Student: What are we starting from, and how does the binder sit?

The target is thioredoxin from Peptostreptococcus: MKLLVWNKENSIEDVIKKDKIVILEFGSEVCGACKSINYKLSNWIEEREGIVGYYIAVEDNMELAAELGIFSSPVVMVYVEEALTIREAGYFGLEQILKDILRYKNLLEDK

The starting design is a 72-residue minibinder: EDPVAKFFRILRKIRRDEGLESEEERERLIELAIRILRGRGDAGEFEREIRRRLREAGDEELLRKVERVFRQ

Predicted structure:
């Protein structure tokens, strides 16, 4: 599954139901780190089932960003079964976030 | 599966998992499990039952940790 581009027809409540794991990346055109995160996240999601991702351009979605308390970019939010489980902003290790998600996904799916 | 039962099943897996690299990683996974499973149903009931079972088991260390998470 590819990282999808957010549009204004979506609501958070609807999107977090689209799969067991939903990842939102908030970024902007002027954010260099956002481009690197977008590339890595997109590639990581494509290799996996049960994970959906959205890219959200803050400059095009300022009301949503304000509602979620997003005042800088990048921001990554991870919902697992509709529950917000990880939220990181500014300086963070994307690789550690992805490891934690995979570890927990495996724990959820084991019998 | 009952969210409380699932929490304790996952907790046992976390505690037994020889691949976990640190106490910090284990604590992050426990916190994730609480956030996820509390959201599946009645959060108050989930928290009460987790507290009850941890008190019965005498697991005061884990009880302190989950209480910290519940307040978040």
């Amino acid at each position: 599954m590819k990282l999808l581009v957010w549009n204004k027809e979506n609501s958070i409540e609807d999107v977090i139901k689209k799969d067991k794991i939903v990842i939102l990346e908030f970024g902007s055109e002027v954010c260099g780190a956002c481009k690197s995160i977008n590339y890595k996240l997109s590639n990581w999601i494509e290799e996996r089932e049960g994970i959906v991702g959205y890219y959200i351009a803050v400059e095009d979605n300022m009301e949503l960003a304000a509602e979620l308390g997003i005042f800088s970019s990048p921001v990554v939010m991870v919902y697992v079964e509709e529950a917000l489980t990880i939220r990181e902003a500014g300086y963070f290790g994307l690789e550690q976030i992805l490891k934690d998600i995979l570890r927990y996904k495996n724990l959820l799916e084991d019998k | 599966e009952d969210p409380v039962a699932k929490f304790f099943r996952i907790l046992r897996k976390i505690r037994r998992d020889e691949g976990l690299e640190s106490e910090e990683e284990r604590e992050r996974l426990i916190e994730l499990a609480i956030r996820i499973l509390r959201g599946r149903g009645d959060a108050g009931e989930f928290e009460r039952e987790i507290r009850r079972r941890l008190r019965e088991a005498g697991d005061e260390e884990l009880l302190r940790k989950v209480e910290r998470v519940f307040r978040q």

Tutor: It has no reliable placement on the target. All structures and binding effects here are computed estimates, untested by experiment. Each round makes swaps in the binder's baseline, the best design so far.

Student: What comes of Ile14Gln with Asp17Glu?

Tutor: The pair ranks worse. Both are loop positions, and the binder is unsettled before and after, so no contacts explain it. The start remains the baseline.

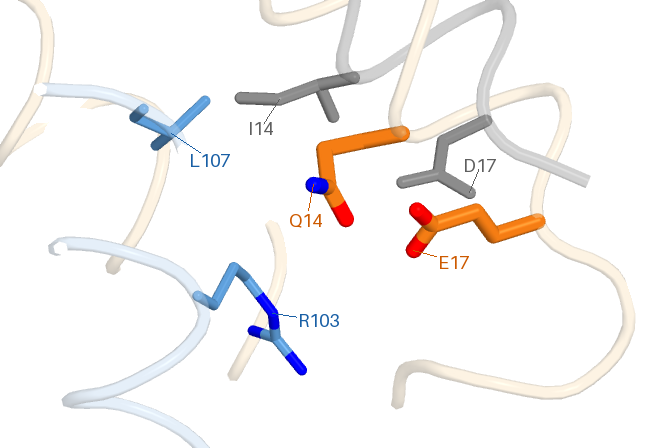
Ile14Gln and Asp17Glu near target Arg103 and Leu107, with old side chains gray, new ones orange and target residues blue. Only one of the repeated predictions is pictured each time, with dashes for its possible hydrogen bonds; a bond that most other predictions lack is treated as absent in the text.

Student: And Gly19Glu with Leu32Phe?

Tutor: Predicted affinity is higher, and both swaps enter the baseline. The binder now has a defined position, with Phe32, in helix 2, against the target's Val80, Thr85, Tyr104, Leu107 and Leu108. A broad aromatic ring suits that largely nonpolar patch. Glu19, in a loop, makes no lasting contact, so the ring is the likelier cause, though this round cannot separate them.

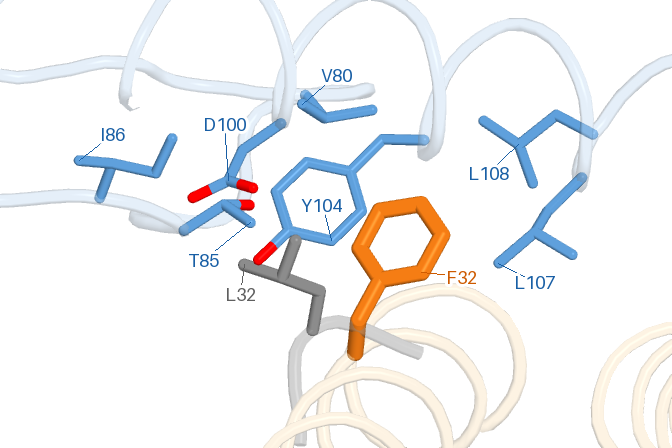
Leu32Phe with target Val80, Thr85, Tyr104, Leu107 and Leu108.

Student: What does Lys13Val do?

Tutor: It ranks worse. Lys13, in helix 1, lies against target Leu107 and hydrogen-bonds to the backbone of Asn106 and Glu109. Valine touches Leu107 and Asp110, but its side chain cannot donate hydrogen bonds, which probably explains the drop. Binder Lys6 also loses its salt bridge to target Asp110.

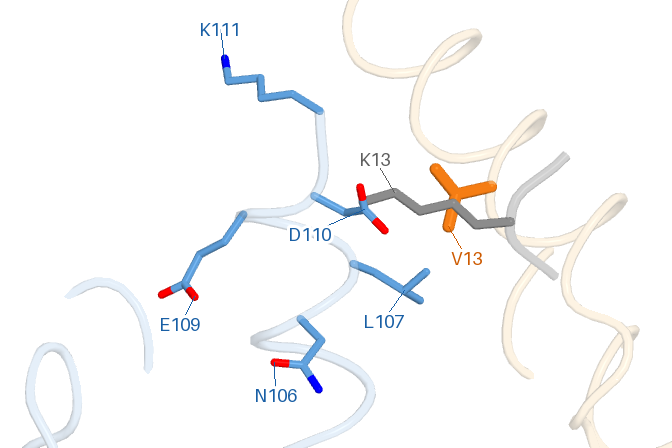
Lys13Val with target Asn106, Leu107, Glu109 and Asp110.

Student: How about Leu29Met with Phe32Leu?

Tutor: Predicted affinity is lower. In helix 2, Leu29 rests on target Arg103, Tyr104 and Leu107; methionine trades Leu107 for Asp100. Leu32 keeps target Thr85 and Tyr104 and adds Ile86, but gives up Val80, Leu107 and Leu108. Thinner coverage of the nonpolar patch seems to outweigh the contacts gained nearby.

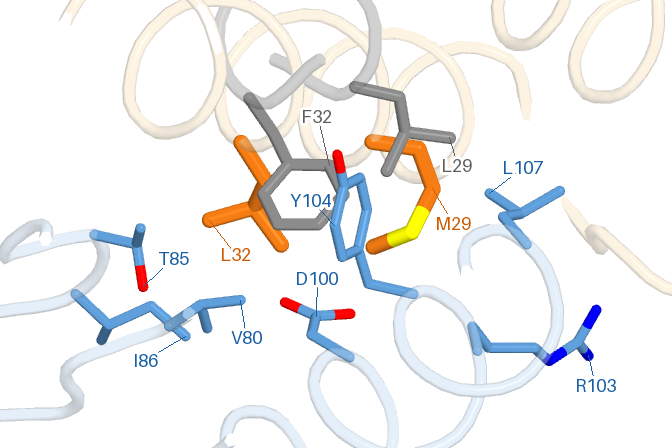
Leu29Met and Phe32Leu with target Val80, Thr85, Arg103, Tyr104 and Leu107.

Student: What about Arg26Tyr with Ala43Pro?

Tutor: The ranking is about level, so the baseline stays. These positions, in helices 2 and 3, have no persistent target contact either way. Binder Lys6 loses its links to target Leu108 and Asp110, which suggests they are dispensable.

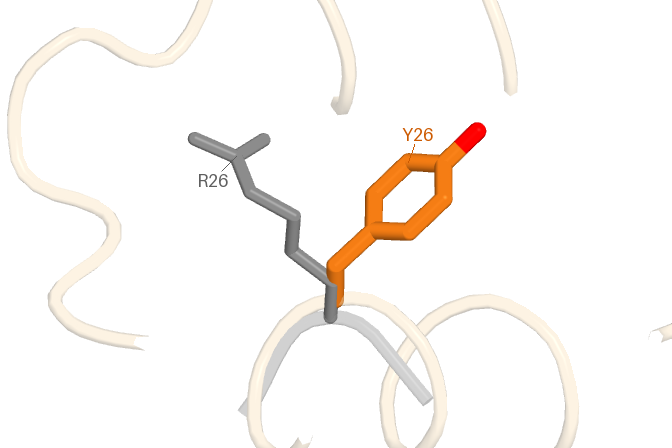
Arg26Tyr, with no target residue close enough to draw.

Student: And Arg40Lys?

Tutor: Predicted affinity is essentially unchanged, and we keep arginine. Either side chain at this loop position forms a salt bridge with target Glu81, as their shared positive charge allows.

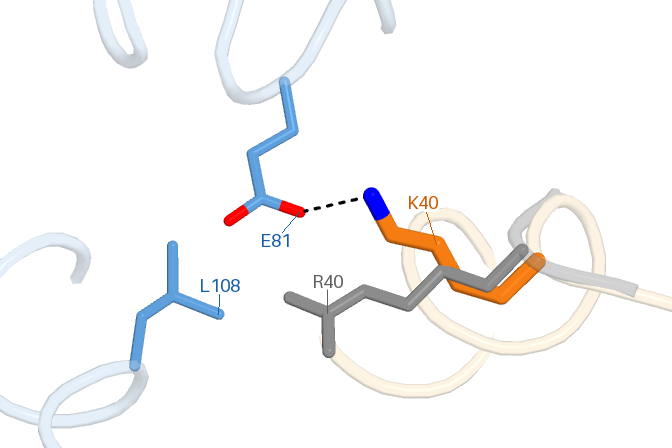
Arg40Lys with target Glu81 and Leu108.

Student: How does Lys6Arg with Phe32Leu fare?

Tutor: That design ranks worse. In helix 1, Lys6 contacts target Leu108 and Asp110, whereas arginine pairs with Glu81. Leu32 reaches target Thr85, Asp100 and Tyr104, but again misses Val80, Leu107 and Leu108. I suspect the missing ring, although two things change together.

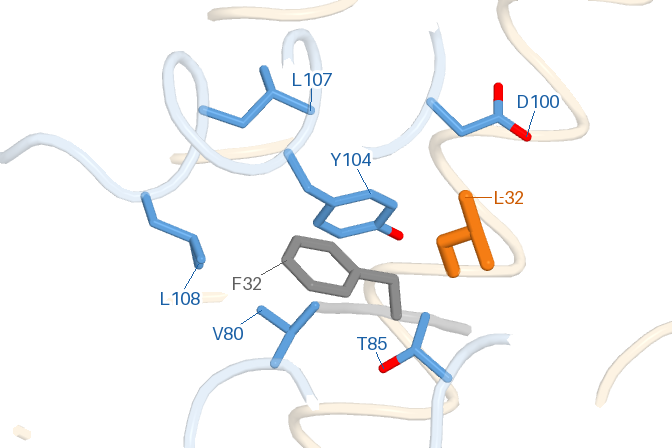
Phe32Leu with target Val80, Thr85, Tyr104, Leu107 and Leu108.

Student: What happens with Glu1Trp and Phe32Met?

Tutor: Predicted affinity falls, and the binder's placement becomes uncertain. Glu1, at the chain's tip, sat near the like-charged target Asp110, so removing that charge might have helped. Flexible methionine may fill the patch less well than a flat ring, but the tryptophan could also be responsible.

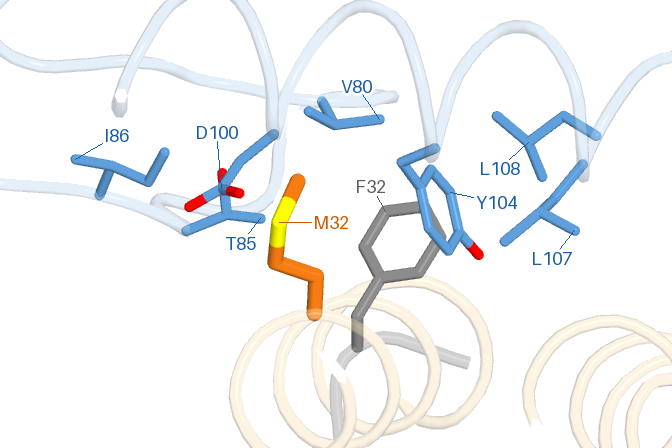
Phe32Met with target Val80, Thr85, Tyr104, Leu107 and Leu108.

Student: And Phe32Gln alone?

Tutor: It ranks far worse, with no dependable binding position left. This drop belongs to position 32. A polar amide is presumably a poor replacement for a ring among the target's valine, tyrosine and leucines.

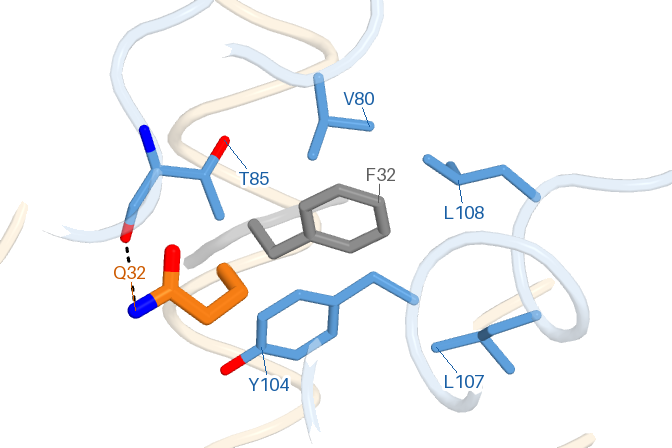
Phe32Gln with target Val80, Thr85, Tyr104, Leu107 and Leu108.

Student: What of Lys13Ile with Leu20Phe?

Tutor: Predicted affinity is much lower, and the binder no longer settles in place. Like valine, isoleucine cannot make Lys13's hydrogen bonds to the target backbone. Leu20, in a loop, had leaned on target Arg103, and enlarging it may add to the loss.

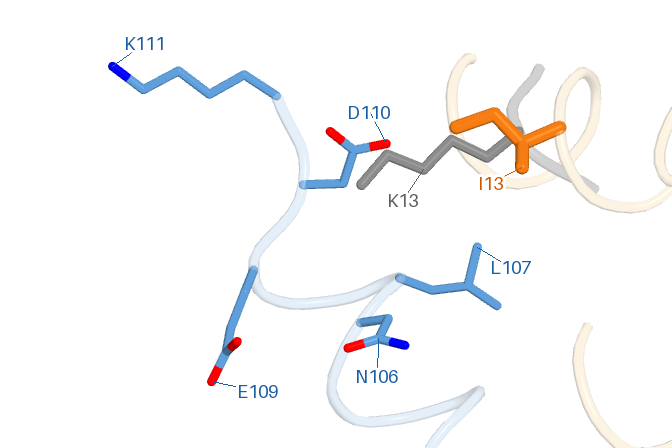
Lys13Ile with target Asn106, Leu107, Glu109 and Asp110.

Student: Where does Arg15Pro with Arg28Lys land?

Tutor: It ranks better, and both swaps are carried forward. In helix 2, Arg28 had no regular partner, while Lys28 forms a salt bridge with target Asp100. Binder Lys6 switches from target Leu108 and Asp110 to Glu81, and Glu1 is no longer close to Asp110's like charge. Position 15 stays out of contact, though proline may stiffen its loop. Either swap could be behind the gain.

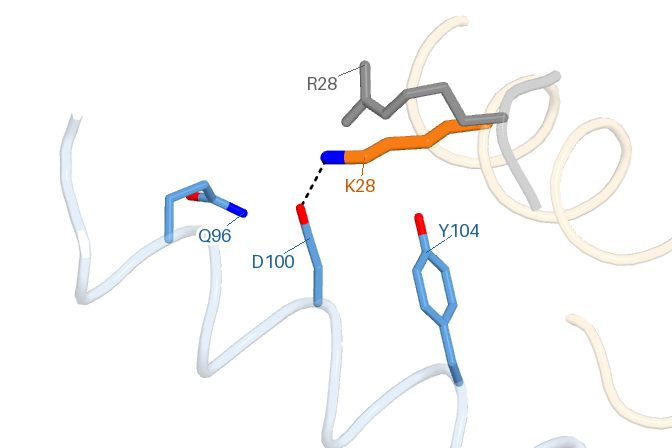
Arg28Lys with target Gln96, Asp100 and Tyr104.

Student: What about Arg26Leu with Phe32Leu?

Tutor: The result ranks far worse than the new baseline, and its position on the target is unresolved. Arg26 had no stable contact to lose, while Phe32 covered the nonpolar patch, so suspicion falls on the latter swap.

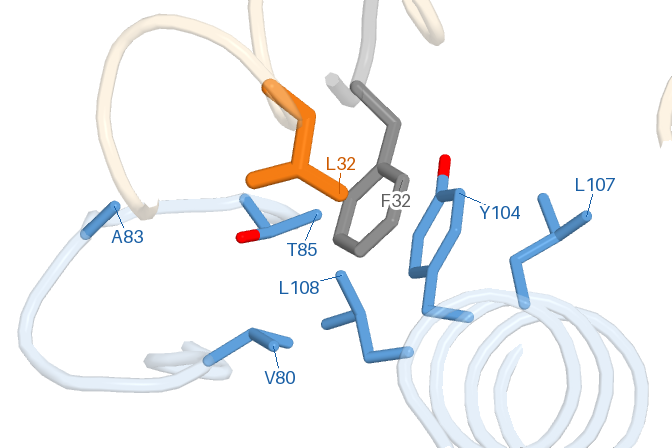
Phe32Leu with target Val80, Ala83, Thr85, Tyr104, Leu107 and Leu108.

Student: And Phe32Leu by itself?

Tutor: Predicted affinity is far lower, again without a settled placement. Losing the ring is therefore enough, which also supports phenylalanine's role in the second round. Leucine is hydrophobic too, so the patch apparently needs size and shape as well.

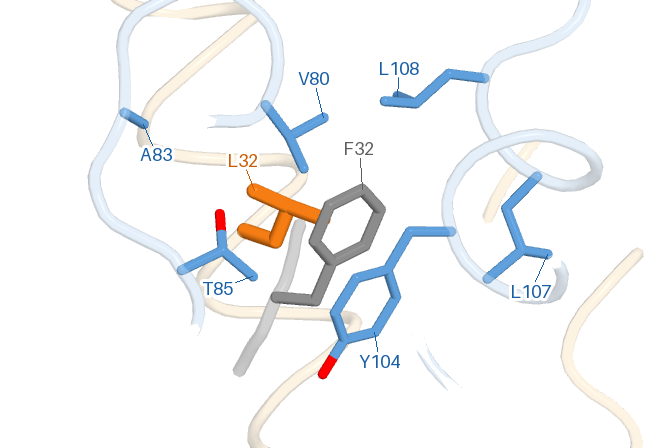
Phe32Leu alone, with target Val80, Ala83, Thr85, Tyr104, Leu107 and Leu108.

Student: How do Leu20Glu and Glu25Gln do?

Tutor: Together they rank much worse. Glu25, in helix 2, has a salt bridge with target Arg103; neutral glutamine loses it and only grazes Asp100. Glu20 gives up leucine's faint contact with Arg103. Elsewhere, binder Ile14 leaves target Leu107, and Lys6 returns from Glu81 to Asp110. The lost charge pair at 25 is a plausible cause, but is not isolated.

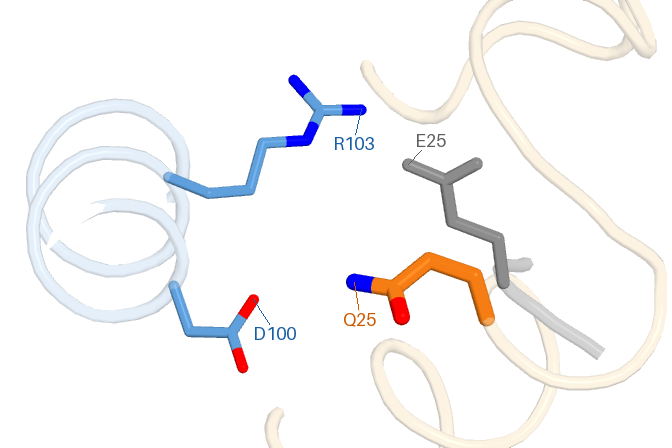
Glu25Gln with target Asp100 and Arg103.

Student: What about Ile10Leu with Arg40Gln?

Tutor: The ranking hardly moves, and neither is kept. In helix 1, Ile10 touches target Leu107, and leucine reaches Leu108 too. Gln40 loses the salt bridge with target Glu81. The effects may offset each other, or both may be small.

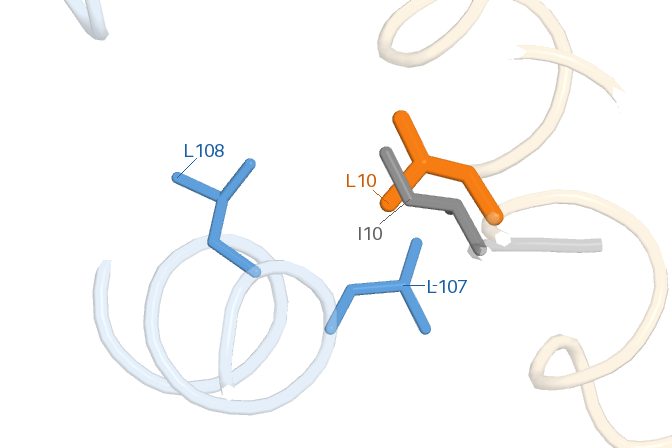
Ile10Leu with target Leu107 and Leu108.

Student: What does Leu62Ala give?

Tutor: Higher predicted affinity, so it joins the baseline. Position 62 is in helix 4, and neither residue holds a contact with the target. The interface offers no explanation; the binder's own helices may pack differently.

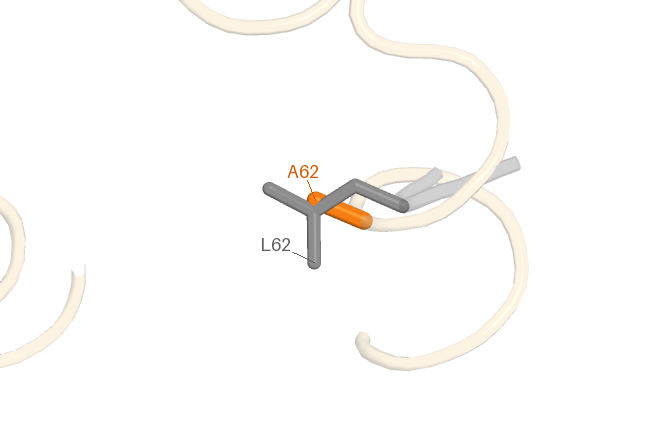
Leu62Ala, with no target residue within drawing range.

Student: And Ile50Ala?

Tutor: That one ranks far worse. Position 50, in helix 3, does not engage the target either, yet binder Arg35 loses target Thr85 and binder Ile36 loses Ala83. Isoleucine may support the fold that holds helix 2 against the target's strands.

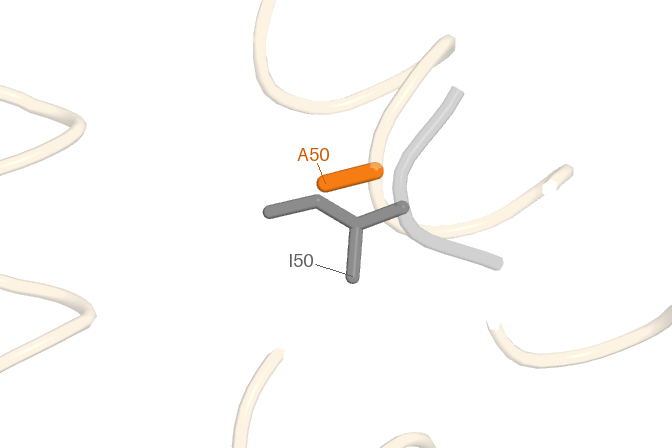
Ile50Ala, with no target residue near enough to show.

Student: What comes of Phe8Glu with Glu61Ala?

Tutor: Predicted affinity drops steeply. These positions, in helices 1 and 4, stay off the target, but binder Ile14 and Arg35 lose their contacts with target Leu107 and Thr85, respectively. Replacing an aromatic ring with a charge could disturb the binder's fold, though Glu61Ala may contribute.

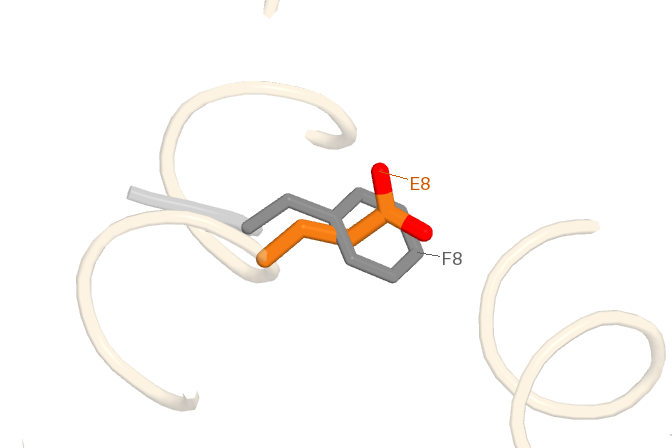
Phe8Glu, with no target residue close enough to appear.

Student: And Ile10Met?

Tutor: It ranks far worse. Methionine touches target Leu107 and Leu108, as leucine did, but binder Lys6, Arg35 and Ile36 lose target Glu81, Thr85 and Ala83, respectively. Its longer side chain may nudge the binder out of position, costing more than the extra contact brings.

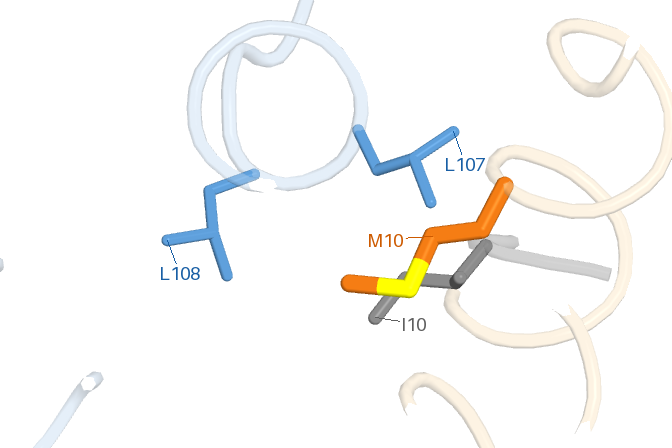
Ile10Met with target Leu107 and Leu108.

Student: Which design is best overall?

Tutor: The one carrying Arg15Pro, Gly19Glu, Arg28Lys, Leu32Phe and Leu62Ala. It ranks far better than the start, and its interface is predicted with confidence.

Its sequence is: EDPVAKFFRILRKIPRDEELESEEEREKLIEFAIRILRGRGDAGEFEREIRRRLREAGDEEALRKVERVFRQ

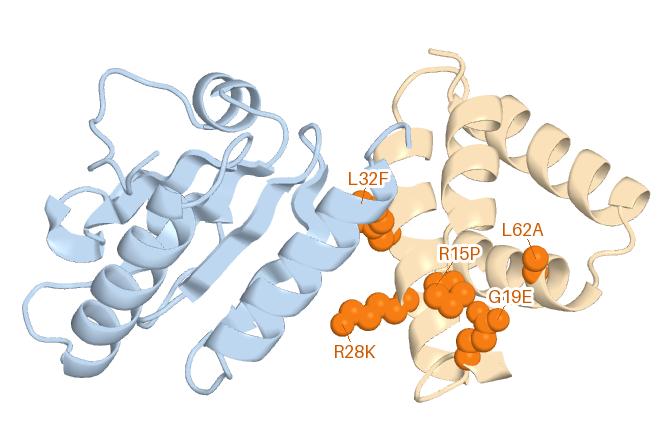
The whole final complex, with the target pale blue, the binder pale orange and side chains that differ from the start as orange spheres.

Student: So what does this target want from a binder?

Tutor: Above all, the predictions favor an aromatic ring at binder position 32, spanning target Val80, Thr85, Tyr104, Leu107 and Leu108. Branched nonpolar side chains surround it: Ile10, Ile14 and Leu29 on target Leu107, and Ile36 on Val80 and Ala83. Binder Arg35 rests on target Thr85.

At the rim, they favor Lys13 hydrogen-bonding to the target backbone, and complementary charges: binder Glu25 with target Arg103, and Lys28 with Asp100. Binder Lys6 and Arg40 pair with target Glu81, and Arg9 with Asp110, though position 40 looks tolerant and Lys6 changes partners.

They argue against leucine or glutamine at 32, valine at 13, methionine at 10 and alanine at 50. From paired swaps, they also suggest avoiding methionine at 32, isoleucine at 13, a neutral residue at 25 and a charge at 8.